# Mutating an antibody Fv against PII interaction protein X

The target is PII interaction protein X from Cyanophyceae.

Target sequence: MSTETYLNHPNFGLLFRICLVGEGKELFATLYAHRLFFLVSSGPNGLSFEPTGRVEAKQLIEQRLRMIRRTGQQIEYDQLQKAYKQAF

Starting Fv, numbered sequentially along each chain: VH: QVQLQQPGAELVKPGASVRLSCKASGYTSKFAIYYWVRQRPGQGLQSIGGIYTGEGEANFNERFKTKATLTVDKSSSIAYLQLNSLTSEDSAVYYCTRLEVTKSGDGDWYWGQGTLVTVSA VL: DIQMTQTTSSLSASLGDRVTISCRASQDIYKNLNWYQQKPDGTVKLLIYYASKLQSGVSSRFSGSGSGTDYSLTIKNLEQEDIATYFCQQNLMFPYTFGGGTKLEIK

The predicted pose of the binder on its target:
């Protein structure tokens, strides 16, 4: 399930949601600071924030864009393109 | 544990430039941001700017945008702050800090001892 | 920029006392607030992050609280080693700004 558009990371401040990436994980990036990327998932002890590199984040976004295009979801596609431009 | 080594002092003339170094050791993550902070005598702390150790550009506090340049030498793990067109108002202690992104996604923030920059004729 | 205010610039207290240091942000910072200790020799140490979380290796005599715009640091059972200047810092939005500091002296 899509969770929230924004999350508050204790050490890195506000994060914004980019997209679903599968297996219960969502890609988030820092909003008001140097761009760091996190794969966020729910676990038994709350949210898990797995850091990921810039190249991997781009690849995940591109993979999601291809999936959305294949299924014809234009609104989600446009939203993800905007998030991609904001993150990079 | 992460340690940040800075030279103790620099003496420079007005109008000159200085490049301050910050050698990092003991870290285990390549995801980190260096933030530089200055403290003028008897005053509080001011953020100067930050630079990510990976891909990306430096961010600056607007007050320092033309005064400061940030770089990182990834191979040696040395971060640099260059200050230009120095005046007596730039005499301060300059702290290097490193915000480490751990494998678990937590952040740990480390501080160097600071470099005292004195701008004097 | 988010302005951080510590209205008390200095405090004097006795060994064993409890003191509270206040910090106010110019806007809601959603608990993105750190507390630092700066010793007289200039060394700086993170004490509290996310308003109330104790940094690893820091004494439980330190605690933080607050939300919205109003935050505080409490130091229990003051010890000689607590002589320092204490700064708050917001880390919601770059540039990360600091309060003016509160200098703690022990009689």
């Amino acid at each position: 399930m899509s969770t929230e558009t924004y999350l508050n990371h204790p050490n890195f401040g506000l994060l914004f949601r980019i997209c679903l990436v599968g297996e219960g994980k969502e890609l988030f990036a820092t909003l008001y600071a140097h761009r760091l990327f996190f794969l966020v998932s729910s676990g038994p002890n709350g949210l898990s924030f797995e850091p990921t590199g810039r190249v991997e984040a781009k690849q995940l976004i591109e993979q999601r864009l291809r999936m959305i295009r294949r299924t014809g979801q234009q609104i989600e596609y446009d939203q993800l393109q905007k998030a991609y431009k904001q993150a990079f | 544990q992460v340690q940040l080594q800075q030279p103790g002092a620099e003496l420079v003339k007005p109008g000159a430039s200085v490049r301050l170094s910050c050698k990092a050791s003991g870290y285990t993550s390549k995801f980190a941001i260096y933030y530089w902070v200055r403290q003028r005598p008897g005053q509080g702390l001011q953020s100067i700017g930050g630079i990510y150790t990976g891909e990306g550009e430096a961010n600056f506090n607007e007050r320092f945008k033309t005064k400061a340049t940030l770089t990182v030498d990834k191979s040696s793990s040395i971060a640099y702050l260059q200050l230009n067109s120095l005046t007596s108002e730039d005499s301060a202690v300059y702290y290097c800090t490193r915000l480490e992104v751990t494998k678990s996604g937590d952040g740990d923030w480390y501080w160097g001892q600071g470099t005292l920059v004195t701008v004097s004729a | 920029d988010i302005q951080m205010t510590q209205t008390t610039s200095s405090l004097s207290a006795s060994l064993g006392d409890r003191v509270t240091i206040s910090c106010r942000a110019s806007q809601d910072i959603y608990k993105n607030l750190n507390w630092y200790q700066q010793k007289p020799d200039g060394t700086v140490k993170l004490l509290i992050y996310y308003a109330s979380k104790l940094q690893s290796g820091v004494s439980s005599r330190f605690s933080g609280s607050g939300s919205g715009t109003d935050y505080s640091l409490t130091i229990k059972n003051l010890e000689q080693e607590d002589i320092a200047t204490y700064f708050c810092q917001q880390n919601l939005m770059f540039p990360y700004t600091f309060g003016g500091g509160t200098k703690l002296e022990i009689k």

All structures and outcomes here are computed predictions, and none has been tested by experiment.

## Trial 1: heavy-chain G54Y

Heavy-chain G54Y, in CDR-H2, is predicted to be neutral. The glycine has no steady contact with the target, whereas the tyrosine lies against target G53 and hydrogen bonds to target E56. There is evidently room for a ring here, but new contacts do not automatically make a better design. The starting Fv remains the current lead.

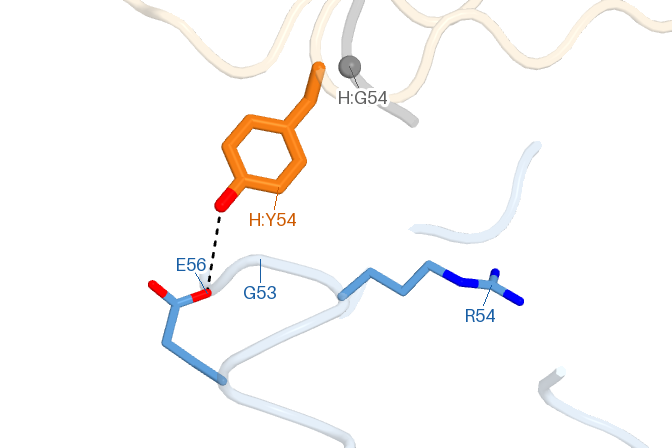
Heavy-chain G54Y beside target G53, R54 and E56, with the old side chain in gray, the new one in orange and target residues in blue. Dashes in these pictures mark polar contacts in a single prediction; the description keeps to bonds found in a majority of the models.

## Trial 2: light-chain Y50K

Light-chain Y50K, in CDR-L2, ranks far lower than the current lead. The tyrosine rests against target N8 and P10, and with lysine the model cannot place the binder reliably. Aromatic rings stack well on proline, so a flexible, charged chain is probably a poor substitute for that flat surface. The tyrosine stays.

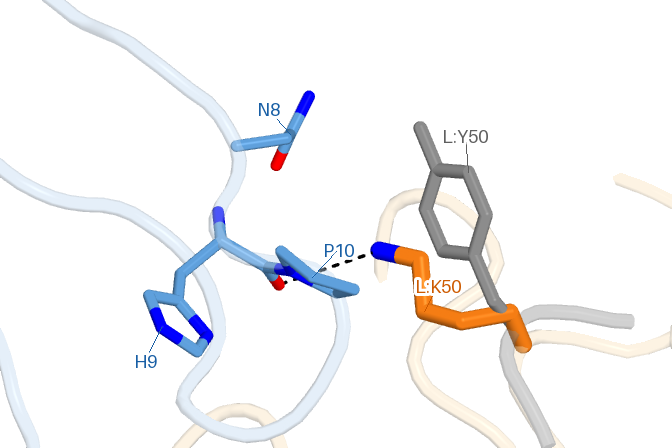
Light-chain Y50K with target N8, H9 and P10.

## Trial 3: light-chain L92M

Light-chain L92M, in CDR-L3, is predicted to be deleterious and is dropped. The leucine only grazes target L14 and Y32, and the methionine variant has no dependable pose from which to read contacts. Both residues are hydrophobic, so methionine's shape or greater flexibility may be the problem.

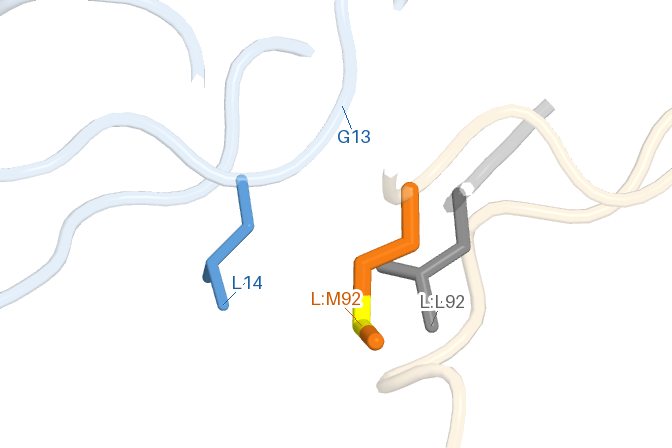
Light-chain L92M with target G13 and L14.

## Trial 4: heavy-chain G50P

With heavy-chain G50P, at the start of CDR-H2, the design ranks lower. The glycine sits just within reach of target H34, while the proline variant's placement is uncertain. Proline adds bulk, restricts the backbone and removes an amide hydrogen, any of which could disturb the surface that receives this histidine. The current lead keeps its glycine.

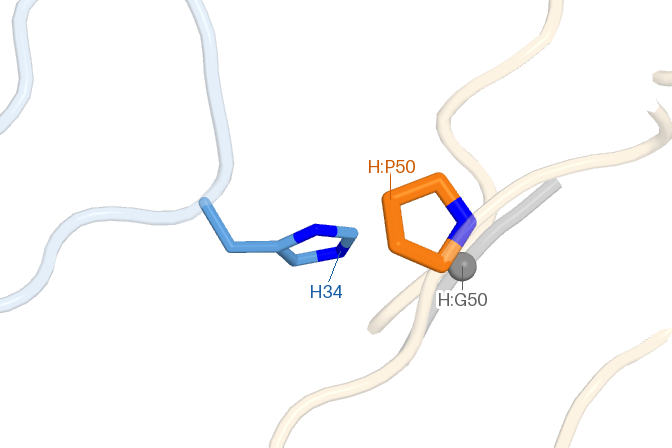
Heavy-chain G50P near target H34, with the variant laid onto the earlier design's pose.

## Trial 5: heavy-chain G107P

Heavy-chain G107P, in CDR-H3, ranks about level with the current lead. The glycine backbone hydrogen bonds to target N11, which the proline merely brushes, and the backbone bond from heavy-chain G105 to target H9 also disappears.

In exchange, heavy-chain I33 meets target F12, heavy-chain L99 meets target N11, and heavy-chain K103 forms a backbone-to-backbone hydrogen bond with target F49. Gains and losses appear to cancel, and the mutation is not kept.

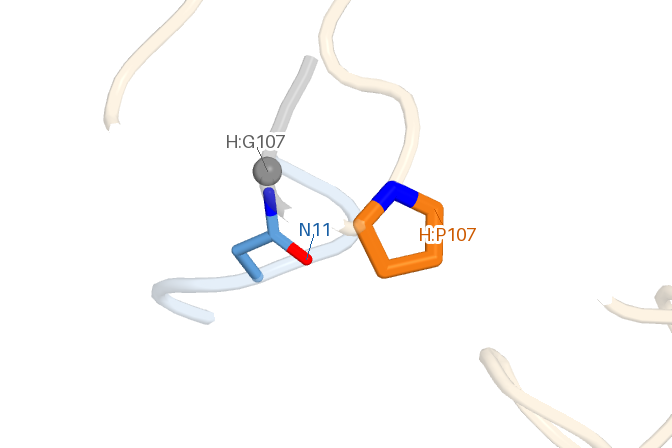
Heavy-chain G107P near target N11, with the old binder laid onto the new pose.

## Trial 6: heavy-chain G105P

Heavy-chain G105P, also in CDR-H3, ranks higher. The glycine's backbone hydrogen bond to target H9 gives way to a proline ring packed against target P10 and F49. Heavy-chain I33, L99 and K103 gain the same contacts as in the previous trial.

Since those shared gains did not lift G107P, the difference probably lies in where the proline sits. At position 105 it may stiffen the loop while also giving two nonpolar target rings a matching surface. This variant becomes the current lead.

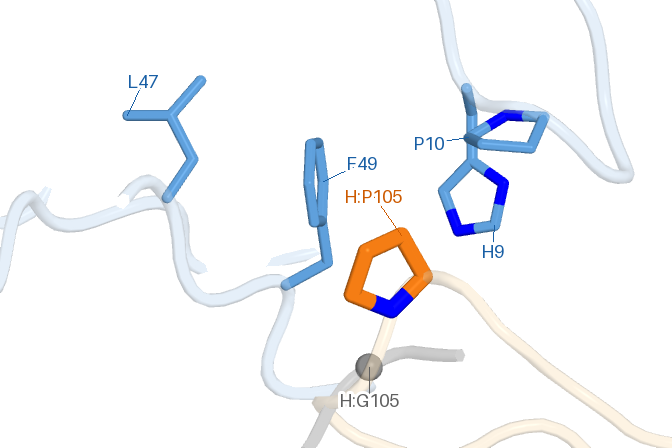
Heavy-chain G105P with target H9, P10, L47 and F49, with the old binder laid onto the new pose.

## Trial 7: heavy-chain E55M

The CDR-H2 mutation heavy-chain E55M is predicted to be deleterious. The glutamate makes only glancing contact with target R54 and V55, while methionine packs against R54. Elsewhere, heavy-chain V101 reaches target L36, and the backbones of heavy-chain P105 and light-chain F94 hydrogen bond to target N11 and Y32, respectively.

These added contacts do not explain the decline. One possibility is that a negative charge near the arginine is worth more than nonpolar packing. The glutamate is retained.

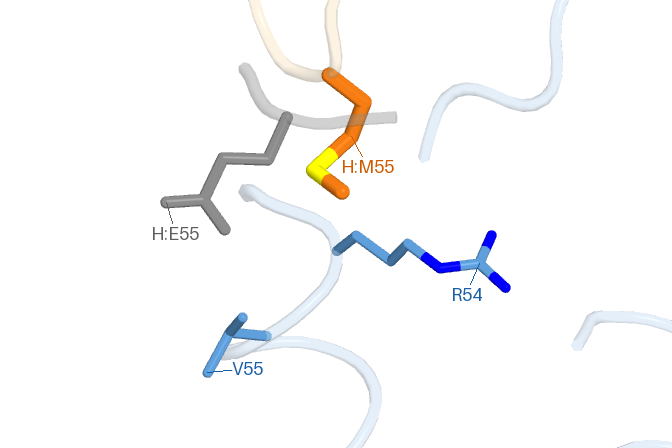
Heavy-chain E55M with target R54 and V55.

## Trial 8: heavy-chain Y35L

Heavy-chain Y35L, at the end of CDR-H1, is predicted to be beneficial. The tyrosine lightly touches target F12 and H34, and the leucine has no steady target contact at all. Around it, heavy-chain F31 gains packing on target G53, V101 reaches target L36, and the P105 backbone hydrogen bonds to target N11.

The benefit seems indirect: a smaller side chain may let neighboring loops settle against the target. The V101 and P105 contacts also appeared with E55M, however, so they cannot be the whole explanation. Y35L joins G105P in the current lead.

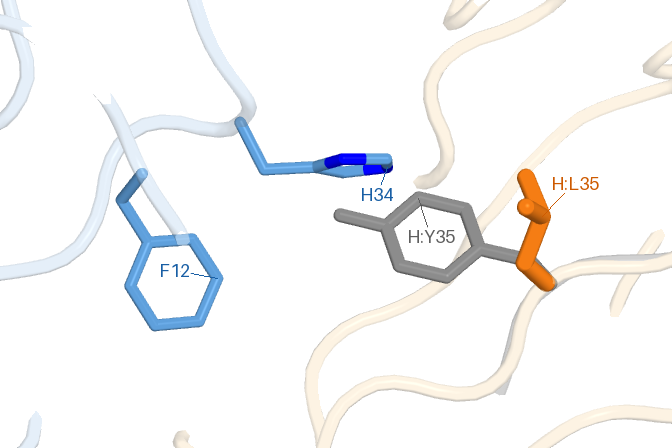
Heavy-chain Y35L with target F12 and H34.

## Trial 9: light-chain F94P

Light-chain F94P, in CDR-L3, leaves the ranking essentially unchanged. The phenylalanine packs against target H34 and shares a backbone hydrogen bond with target Y32, whereas proline rests on target A33 instead.

Heavy-chain Y52 and N59 pick up contacts with target H34, perhaps compensating. Meanwhile, light-chain N91 loses its bond to the target N11 backbone, and light-chain Y96 loses its packing on target A33. The mutation is not carried forward.

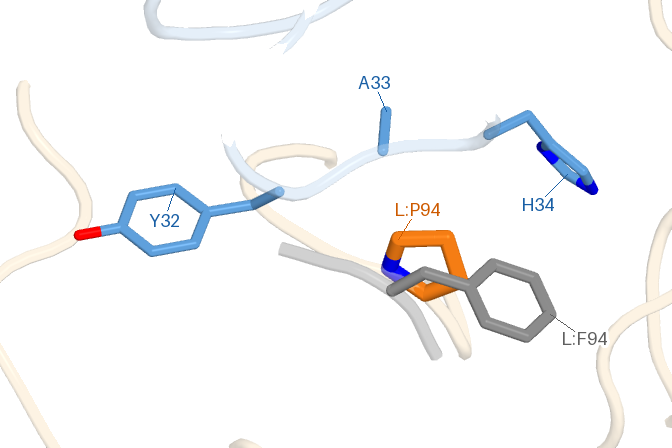
Light-chain F94P with target Y32, A33 and H34.

## Trial 10: heavy-chain L99T

The prediction for heavy-chain L99T, in CDR-H3, is neutral. Leucine covers target N11 and F12, and the shorter threonine keeps only F12. Target N11 also loses its hydrogen bond with heavy-chain P105 and its packing with light-chain N91, while heavy-chain Y52 gains target H34. Touching the phenylalanine may be enough at this position. The current lead keeps leucine.

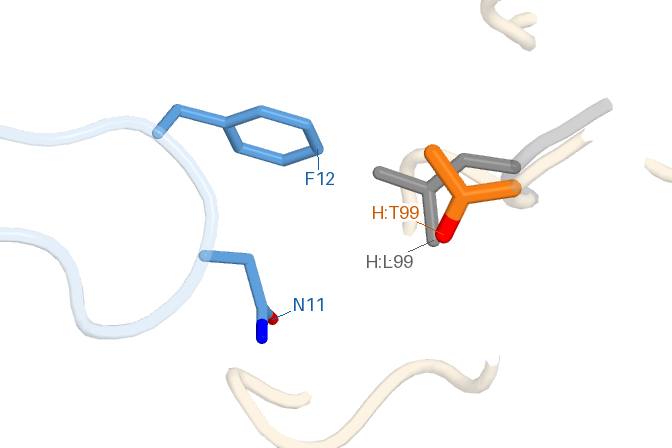
Heavy-chain L99T with target N11 and F12.

## Trial 11: light-chain L92F

Light-chain L92F ranks higher than the current lead. The CDR-L3 leucine skims target F12, G13, L14, Y32 and A33, whereas phenylalanine packs against G13, L14 and Y32. A broad, rigid ring can lie over a glycine and reach the hydrophobic side chains nearby. Given methionine's lower rank earlier, shape seems to matter more than hydrophobicity alone.

Heavy-chain Y52 gains packing on target H34, and hydrogen bonds form from heavy-chain W109 to target N11 and from the light-chain Y30 backbone to target N8. Lost are the contacts of heavy-chain I33 with target L36, light-chain N91 with the target N11 backbone, and light-chain Y96 with target A33. L92F is added to the current lead.

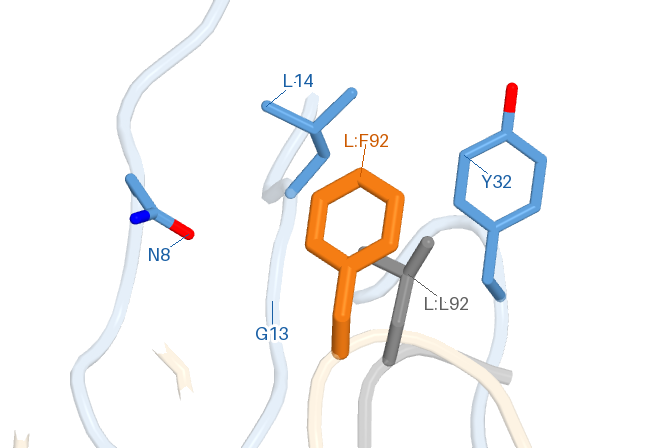
Light-chain L92F with target N8, G13, L14 and Y32.

## Trial 12: heavy-chain I33N

Heavy-chain I33N, in CDR-H1, is predicted to be strongly deleterious. Isoleucine spans target F12 and H34, but asparagine reaches only F12. The losses spread: heavy-chain G50 and W109 give up hydrogen bonds to target H34 and N11, respectively, and heavy-chain V101 leaves target L36.

A polar amide among these rings probably pays to shed its water without finding a hydrogen-bond partner. The isoleucine stays.

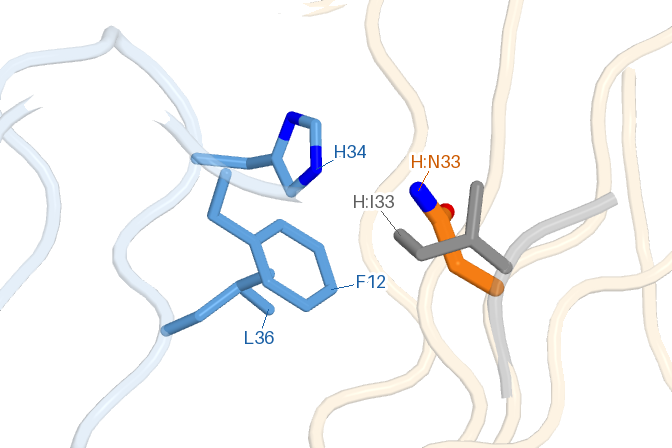
Heavy-chain I33N with target F12, H34 and L36.

## Trial 13: light-chain Y96F

Light-chain Y96F, in CDR-L3, ranks about the same as the current lead. Tyrosine grazes target N11, F12 and A33, while phenylalanine settles against A33, and light-chain N91 gains a backbone-to-backbone hydrogen bond with target G13. The hydroxyl appears dispensable, but removing it brings no clear benefit, so the mutation is set aside.

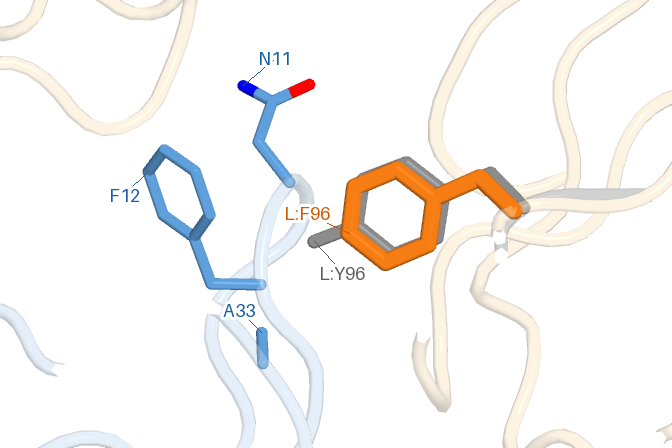
Light-chain Y96F with target N11, F12 and A33.

## Trial 14: heavy-chain Y52W

Heavy-chain Y52W, in CDR-H2, is predicted to be neutral. Tyrosine lies against target H34 and L36, while tryptophan keeps only L36, and heavy-chain V101 loses its own contact with that leucine. The larger ring seems to redistribute the packing without improving it. Tyrosine is retained.

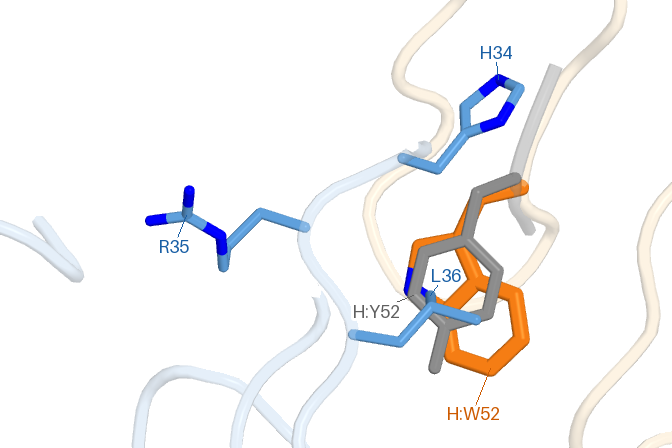
Heavy-chain Y52W with target H34, R35 and L36.

## Trial 15: light-chain Y30R

With light-chain Y30R, in CDR-L1, the ranking holds roughly steady. The tyrosine hydrogen bonds to target N8 through its backbone, and arginine also bonds to N8 while adding packing on target L14. A backbone contact needs no particular side chain, which may explain the tolerance for so different a residue. The current lead is unchanged.

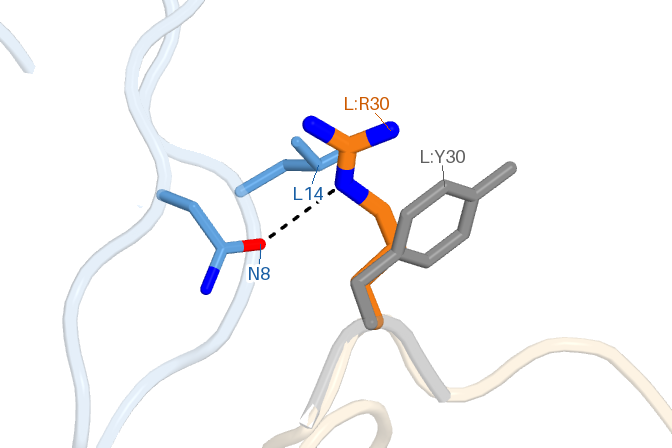
Light-chain Y30R with target N8 and L14.

## Trial 16: light-chain N32F

Light-chain N32F, also in CDR-L1, ranks lower. The asparagine hydrogen bonds to target N8 and to the backbone of target H9 and P10. Phenylalanine can only pack, here against target N8 and G13.

Light-chain Y49 gains target P10, and light-chain N91 regains its bond to the target N11 backbone. However, heavy-chain Y52 leaves target H34, and heavy-chain W109 and light-chain Y30 lose their bonds to target N11 and N8. This stretch of target backbone likely needs a small polar partner, and the asparagine stays.

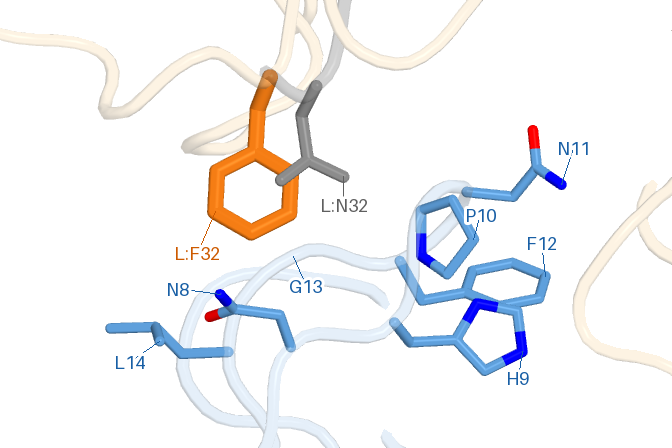
Light-chain N32F with target N8, H9, P10, N11, F12, G13 and L14.

## Trial 17: heavy-chain K103T

Heavy-chain K103T, in CDR-H3, is predicted to be deleterious. Both residues make a backbone-to-backbone hydrogen bond with target F49 and pack against target E50, so the local contacts do not account for the result.

Losing a positive charge beside that glutamate may contribute, as may changes farther away. Heavy-chain P105 gains target H9, but heavy-chain Y52 leaves target H34, and light-chain Y30 and Y50 lose their hydrogen bonds to target N8. The lysine is kept.

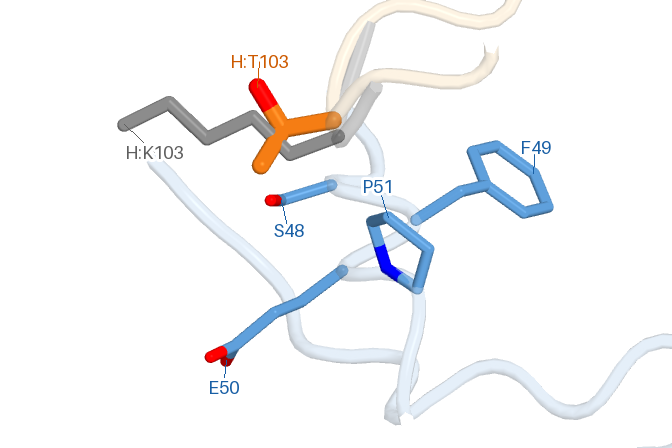
Heavy-chain K103T with target S48, F49, E50 and P51.

## The final design

The best design carries heavy-chain Y35L/G105P and light-chain L92F. It ranks far higher than the starting Fv, and its interface is predicted with confidence.

Final sequence: VH: QVQLQQPGAELVKPGASVRLSCKASGYTSKFAIYLWVRQRPGQGLQSIGGIYTGEGEANFNERFKTKATLTVDKSSSIAYLQLNSLTSEDSAVYYCTRLEVTKSPDGDWYWGQGTLVTVSA VL: DIQMTQTTSSLSASLGDRVTISCRASQDIYKNLNWYQQKPDGTVKLLIYYASKLQSGVSSRFSGSGSGTDYSLTIKNLEQEDIATYFCQQNFMFPYTFGGGTKLEIK

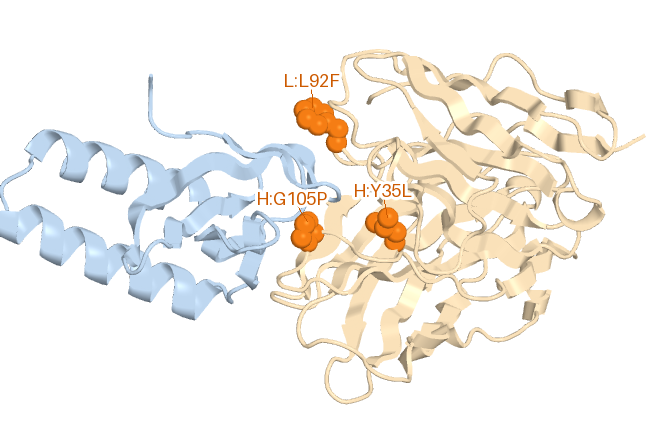
The whole final complex, with the target in pale blue, the binder in pale orange and side chains that differ from the start as orange spheres.

## What this target wants from a binder

The predictions favor nonpolar side chains around target F12, H34, L36, F38 and P51, supplied by heavy-chain F31, I33, Y52, L99 and V101. Of those varied, position 33 is the most sensitive, while 52 accepts tryptophan and 99 accepts threonine. Nearby, glycine is preferred to proline at heavy-chain 50, and leucine to tyrosine at heavy-chain 35.

Along target N8 to N11, the predictions favor hydrogen-bond partners, notably light-chain N32, supported by light-chain N91 and heavy-chain W109. Rings suit the adjoining surfaces: light-chain Y50 on target P10, heavy-chain P105 against target P10 and F49, and light-chain F92 over target G13, L14 and Y32. Heavy-chain K103 near target E50 and heavy-chain E55 near target R54 are both worth keeping, possibly for their complementary charges.

The changes predicted to cost most are lysine at light-chain 50 and asparagine at heavy-chain 33, each of which puts a polar group where the target meets a nonpolar surface. The predictions also argue against methionine at light-chain 92, and against trading the hydrogen bonds of light-chain N32 for bulk.